Side-chain swaps in a minibinder against a putative aldolase

The target is a putative 4-hydroxy-4-methyl-2-oxoglutarate aldolase, or possibly one domain of it: MVHVRRTIERADKSVIAMFAEVSPALAHEAMGRTGAMDAGLKPIYSGMKVCGPAITAQCHPGDNVMLHKALALAQPGDVIVASMGLVDTGAWGEVLTTSAVARGVAGLVIDGMVRDGLGIKNLGFPVFSRGLCMKGTVKETIGLVNHPICCGGVTVNPGDIVIGDDDGVVVIPRANATEELIRRCHDREQREHEMMERLRAGVTTLDLLGLDAMLKAKGLQEEG

The starting design is a 64-residue minibinder: SVMERMKRFLKKFFRMLRLWKREAKATGTLGSEEGKRDLRIMRRWFKYFMKKFKRDYKKEKAAQ

In silico complex, binder last:
Amino acid sequence: MVHVRRTIERADKSVIAMFAEVSPALAHEAMGRTGAMDAGLKPIYSGMKVCGPAITAQCHPGDNVMLHKALALAQPGDVIVASMGLVDTGAWGEVLTTSAVARGVAGLVIDGMVRDGLGIKNLGFPVFSRGLCMKGTVKETIGLVNHPICCGGVTVNPGDIVIGDDDGVVVIPRANATEELIRRCHDREQREHEMMERLRAGVTTLDLLGLDAMLKAKGLQEEG
Amino acid sequence: SVMERMKRFLKKFFRMLRLWKREAKATGTLGSEEGKRDLRIMRRWFKYFMKKFKRDYKKEKAAQ
């Protein structure tokens, strides 16, 4: 069995850079409301943002050795995406963050917990996790690097694009990371800006979206 | 306004270029065939939106 795949296929860097200007929510909608990790995956501090191709790690619960291996293989701009299993251990801290920053890694998304929160914040490294936990890990058990993993209830393949902000994390399958999808995201954003201009001018959301007619057709009863 | 939307796009486009350039330098691909393909993609993107803003600006001006 091959545990580690040392190389992955990545979308063009221009494509990744364009997705970095797309919010996870816009991408989610443009993909037909797919790819969103569960709400428990949050930035450890508000304002953290991440975008990049996934280097994936499957760790044995309570054991972070495969995170160390994945980090050594990551290239500048990569996002490490990991699953630790459902265990309360701080799998990643300031030491791993120092190395990640030096190597140009764009951030970490982990279905698990991390530690040294303030140290990570002070290093300016984006981390999305289920929370902070001081409990340590061991380094004894072979897992997987650059295999498909489940993170936040979403399958993540190596090279998939992950985008994260305060709303959470969305996964864009590499095969779907096209100029067309990016165009749909930006066109939607432009339409939303146009809608907001009309709203500021006094048009209601009910009128703009035709919701009163829909509600009446469904039998809404009002008094007054 | 169209001008405000265009300014927002330009800010995003330049952030995109900075990010791309930084990562292409870090991976040694800036002058490569990969880097040339990236530039073609970004050029197409820029042209697409600038044409869109030109059309929208003419419509906005005609409505005044």

The site is mostly helical and joins two stretches of the target, Asp12 to Glu21 and Glu179 to Glu197, with a loop at Pro76 and Gly77. It is rich in acidic side chains, but also offers Lys13 and the nonpolar Ala17, Met18 and Ile182. The binder lays two helices across this surface. All structures here are computed, and every effect on binding is a judgement drawn from a modelled interface, with nothing measured. Each mutant is made from, and compared with, the best design so far, called the incumbent.

Mutant 1. I41W, in the binder's second helix, is a far poorer predicted binder. Ile41 rests against the target's Asp12, Ser14, Met18 and Glu179, where the two stretches meet. With tryptophan there, the binder cannot be placed on the target with confidence. The likely reading is that an indole ring is too large for a space that isoleucine already fills.

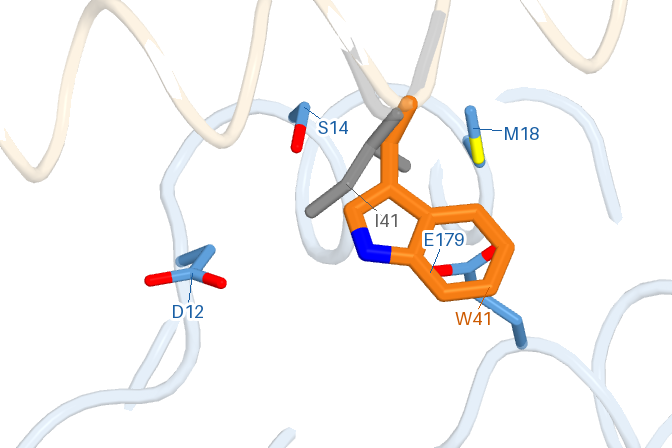
I41W laid onto the incumbent's pose, with the old side chain in gray, the new one in orange, and the target's Asp12, Ser14, Met18 and Glu179 in blue. Each close-up shows one of several predicted models, with close polar atoms joined by dashes; some don't hold up in repeat predictions, and the text doesn't count them.

Mutant 2. K12L, in the first helix, also gives a much poorer predicted binder. Lys12 forms a salt bridge with the target's Glu189, lies against Glu21 and donates a hydrogen bond to that residue's backbone. Leucine can supply neither polar interaction, which may be why the mutant finds no reliable pose.

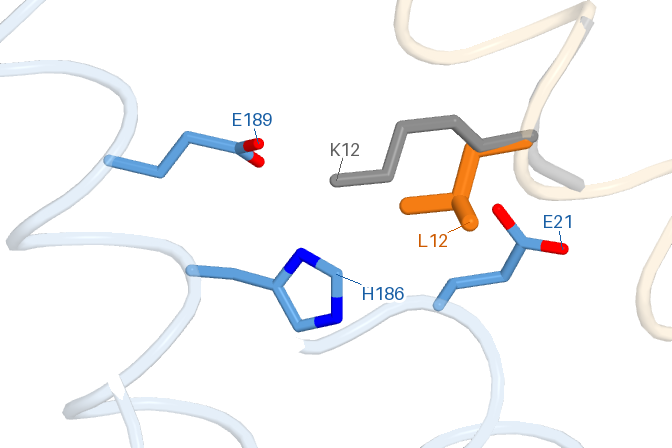
K12L overlaid on the incumbent's pose, beside the target's Glu21, His186 and Glu189.

Mutant 3. With T27M, the design is a far poorer predicted binder. Thr27, late in the first helix, fits against the target's Lys13 and Pro76. The mutant's placement is uncertain, so its contacts cannot be read, but a long methionine may not fit where the short threonine meets the target's loop.

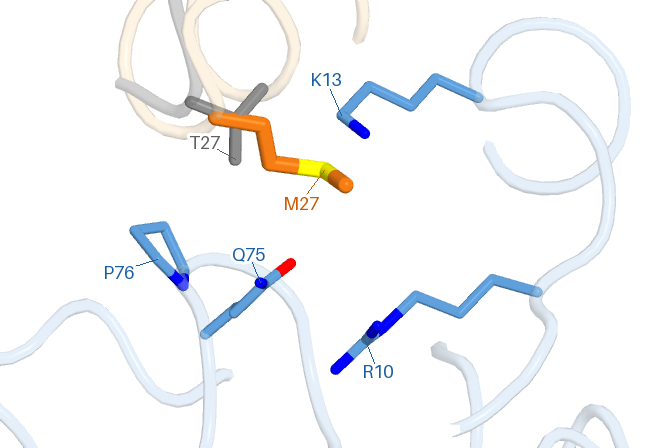
T27M set on the incumbent's pose, near the target's Arg10, Lys13, Gln75 and Pro76.

Mutant 4. M16F makes a much poorer predicted binder. Met16, midway along the first helix, covers the target's Ala17 and Met18. Phenylalanine is also hydrophobic, yet no convincing complex results. Shape is the probable cause, since a broad, rigid ring cannot bend away from a nearby helix as methionine can.

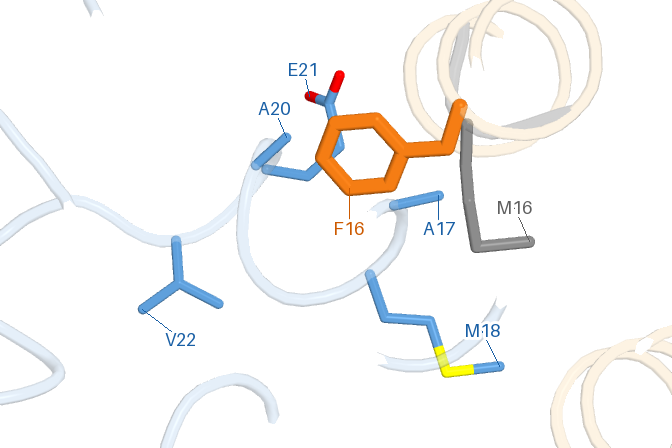
M16F superimposed on the incumbent's pose, with the target's Ala17, Met18, Ala20, Glu21 and Val22.

Mutant 5. R37Q leaves predicted binding about the same. In the second helix, Arg37 makes a salt bridge with the target's Asp12, whereas glutamine only grazes it. Elsewhere, the binder's Met16 gains contact with the target's Glu21, and its Trp45 loses contact with Arg183. The bridge appears dispensable, but removing it brings no advantage, and the starting design remains the incumbent.

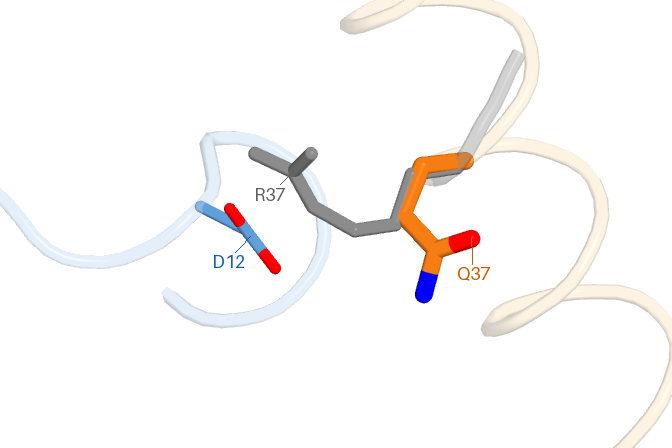
R37Q next to the target's Asp12.

Mutant 6. E34D is a far poorer predicted binder. Glu34, early in the second helix, pairs with the target's Lys13. Aspartate keeps the negative charge but is one methylene shorter, and the mutant has no dependable bound position. This suggests that the salt bridge needs glutamate's reach as well as its charge.

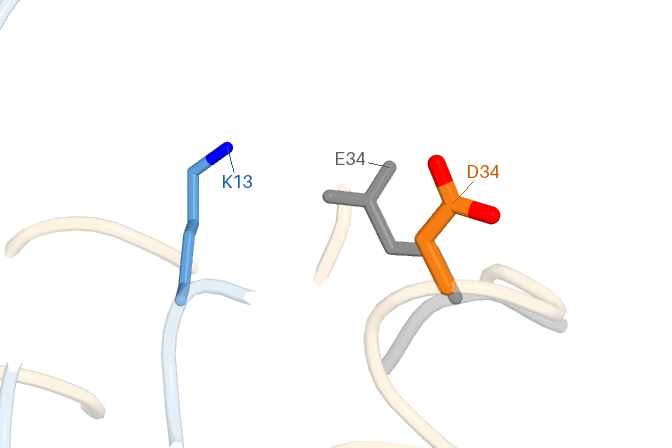
E34D placed on the incumbent's pose, with the target's Lys13.

Mutant 7. The swap K12H yields a much poorer predicted binder, with no trustworthy pose. Histidine can form hydrogen bonds, but it is shorter than lysine and mostly uncharged at neutral pH. Taken with the leucine result, this implies that linking the target's Glu189 to the Glu21 backbone calls for a long, positive side chain.

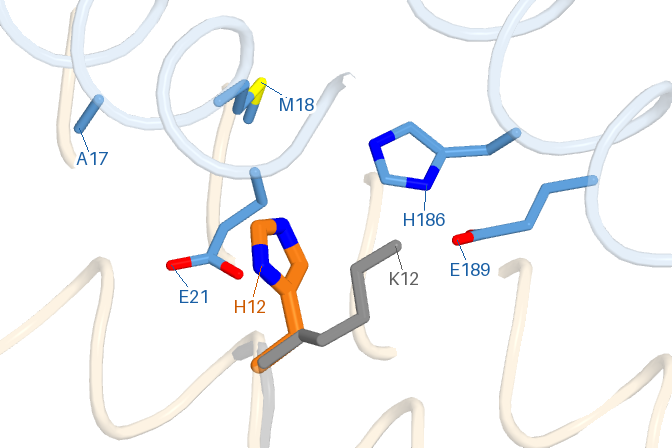
K12H laid onto the incumbent's pose, among the target's Ala17, Met18, Glu21, His186 and Glu189.

Mutant 8. E34K comes out a far poorer predicted binder. The swap replaces the acidic partner of the target's Lys13 with another positive charge, and the binder's position becomes uncertain. Repulsion may contribute, although aspartate also fared badly here, so a disrupted salt bridge is the simplest explanation for both.

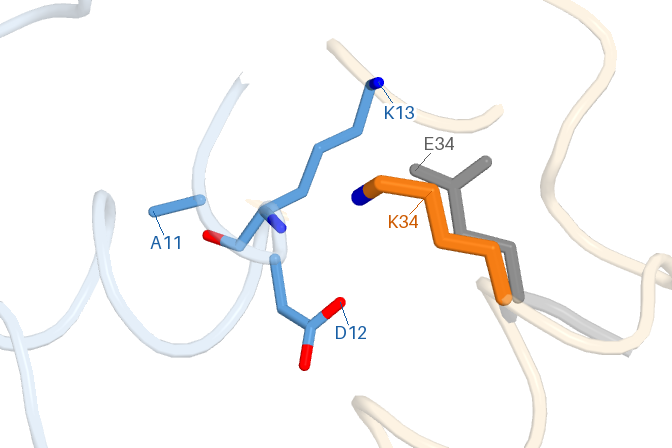
E34K overlaid on the incumbent's pose, near the target's Ala11, Asp12 and Lys13.

Mutant 9. R8D produces a much poorer predicted binder. Arg8, in the first helix, lies against the target's His193, while the mutant settles into no clear pose. Aspartate is probably too short to keep that contact, and it brings negative charge toward a target helix that already carries Glu189, Glu194 and Glu197.

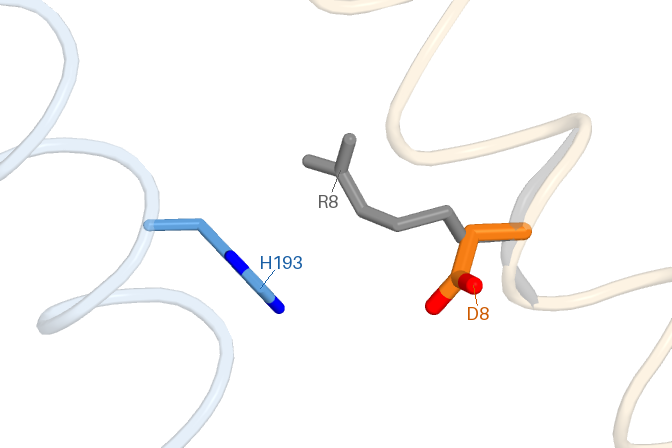
R8D set on the incumbent's pose, beside the target's His193.

Mutant 10. With D38N, the design is again a far poorer predicted binder. Asp38, in the second helix, sits against the target's Lys13 and Ser14 and hydrogen-bonds to both the side chain and the backbone of Ser14. It is also close to the target's Asp12, so removing its charge might seem helpful, yet the amide version cannot be placed reliably. A carboxylate is well suited to the free backbone NH groups at the start of a helix, and that benefit plausibly outweighs the repulsion.

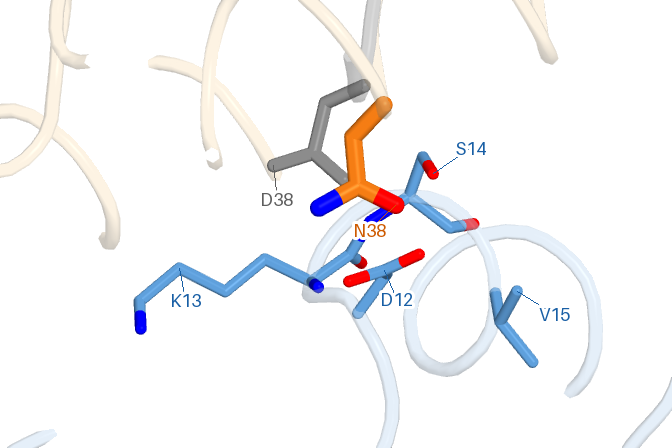
D38N superimposed on the incumbent's pose, with the target's Asp12, Lys13, Ser14 and Val15.

Mutant 11. R44H is a much poorer predicted binder. Arg44 reaches from the second helix to form a salt bridge with the target's Glu179. Histidine probably lacks the length and charge to replace it, and no well-defined complex emerges. Compare the binder's Arg37: two salt bridges can look alike in a model and respond very differently to a swap.

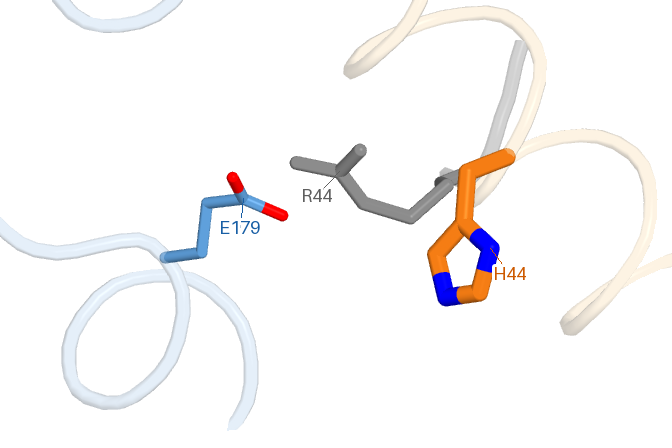
R44H placed on the incumbent's pose, next to the target's Glu179.

Mutant 12. A24L gives a far poorer predicted binder. Ala24, in the first helix, only brushes the target's Lys13, and the mutant's pose is too uncertain to interpret. The contacts do not explain so large a drop, though leucine might crowd Lys13 or disturb the binder's own fold.

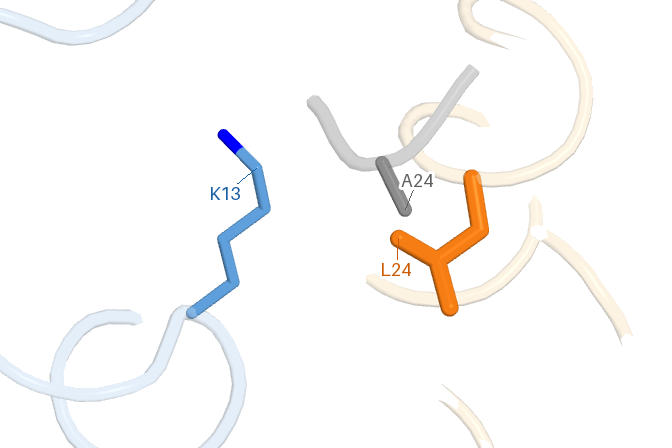
A24L beside the target's Lys13.

Mutant 13. W45E makes a much poorer predicted binder, again without a credible pose. Trp45, in the second helix, spreads across the target's Met18, Ile182, Arg183 and His186. Glutamate gives up that broad ring and puts a charge against a partly nonpolar patch, both of which are likely to be costly.

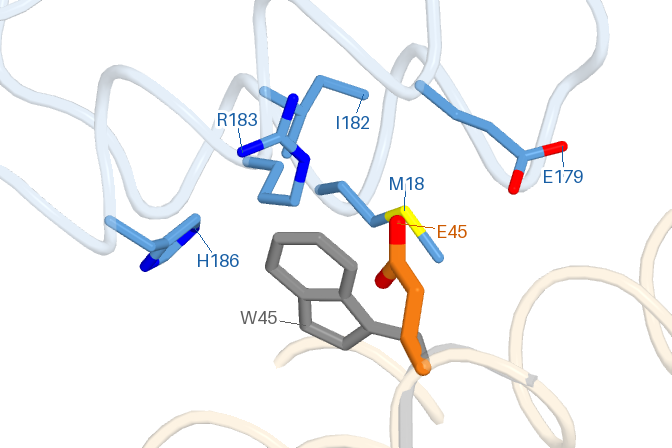
W45E laid onto the incumbent's pose, with the target's Met18, Glu179, Ile182, Arg183 and His186.

Mutant 14. E23L is a far better predicted binder. Glu23, in the first helix, makes only glancing contact with the target's Lys13 and Gly77, and forms no salt bridge despite the nearby positive charge. Leucine settles against Lys13. A lysine has a long hydrocarbon stem beneath its charged tip, and covering that stem with a nonpolar group may account for the gain. This mutant becomes the incumbent.

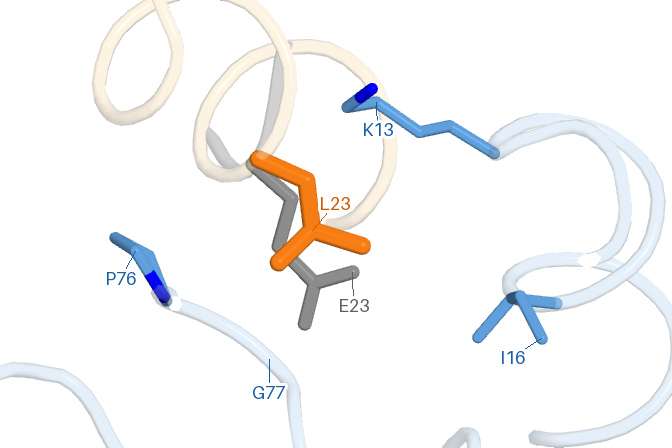
E23L with the target's Lys13, Ile16, Pro76 and Gly77.

Mutant 15. Adding M16A gives a better predicted binder. Alanine keeps methionine's contact with the target's Ala17 and loses the one with Met18. Relative to the incumbent, the binder gains packing elsewhere: its Lys12, Ile41 and Phe49 now lie against the target's Glu189, Asp12 and Arg183, respectively. A small side chain may let the helices seat more closely, which would also fit the poor result with phenylalanine. E23L+M16A is now the incumbent.

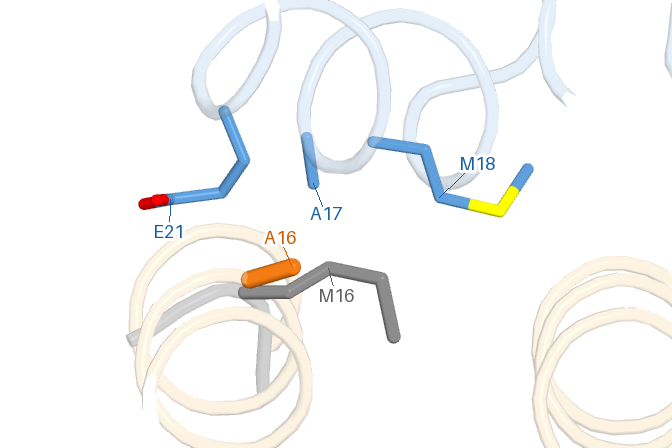
M16A near the target's Ala17, Met18 and Glu21.

Mutant 16. R37M is about as good a predicted binder as the incumbent. Methionine gives up the salt bridge to the target's Asp12 and makes no consistent contact of its own. The binder's Lys12 gains a salt bridge with the target's Glu21, while its Ile41 loses packing against Asp12 and Met18. As with glutamine, position 37 seems tolerant, and the swap is not carried forward.

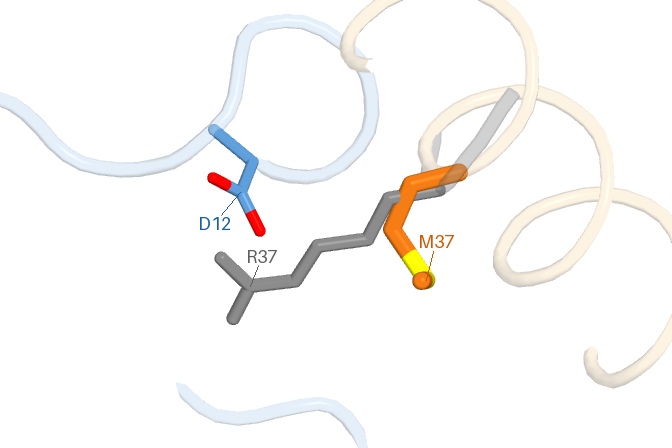
R37M beside the target's Asp12.

The best design overall is E23L+M16A, a far better predicted binder than the start, with a confidently modelled interface: SVMERMKRFLKKFFRALRLWKRLAKATGTLGSEEGKRDLRIMRRWFKYFMKKFKRDYKKEKAAQ

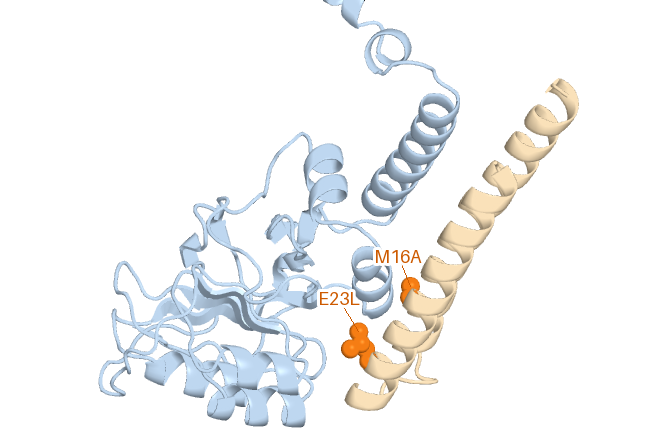
The whole complex, with the target in pale blue, the binder in pale orange and the side chains of E23L+M16A as orange spheres.

Against this target, the predictions favor a closely fitted nonpolar center. On the binder, that means a medium-sized isoleucine at 41, a broad tryptophan at 45 over the target's Met18, Ile182 and His186, and a small alanine at 16 facing Ala17. Around the target's Lys13, they favor a nonpolar leucine at 23, compact residues at 24 and 27, and a full-length glutamate at 34, with aspartate at 38 hydrogen-bonding to the neighboring Ser14.

They also favor long, positive binder side chains along the acidic surface: Lys12 for the target's Glu189 and Glu21, Arg44 for Glu179, and Arg8 against His193. The binder's Arg15, Trp20, Tyr48 and Phe49 are among the other modelled contacts, but were never varied, while position 37 accepts glutamine or methionine with little change. The predictions argue against extra bulk at 16, 24, 27 or 41, against shortening or reversing the acid at 34, against removing the charge at 12, 38 or 44, and against an acid at 8 or 45.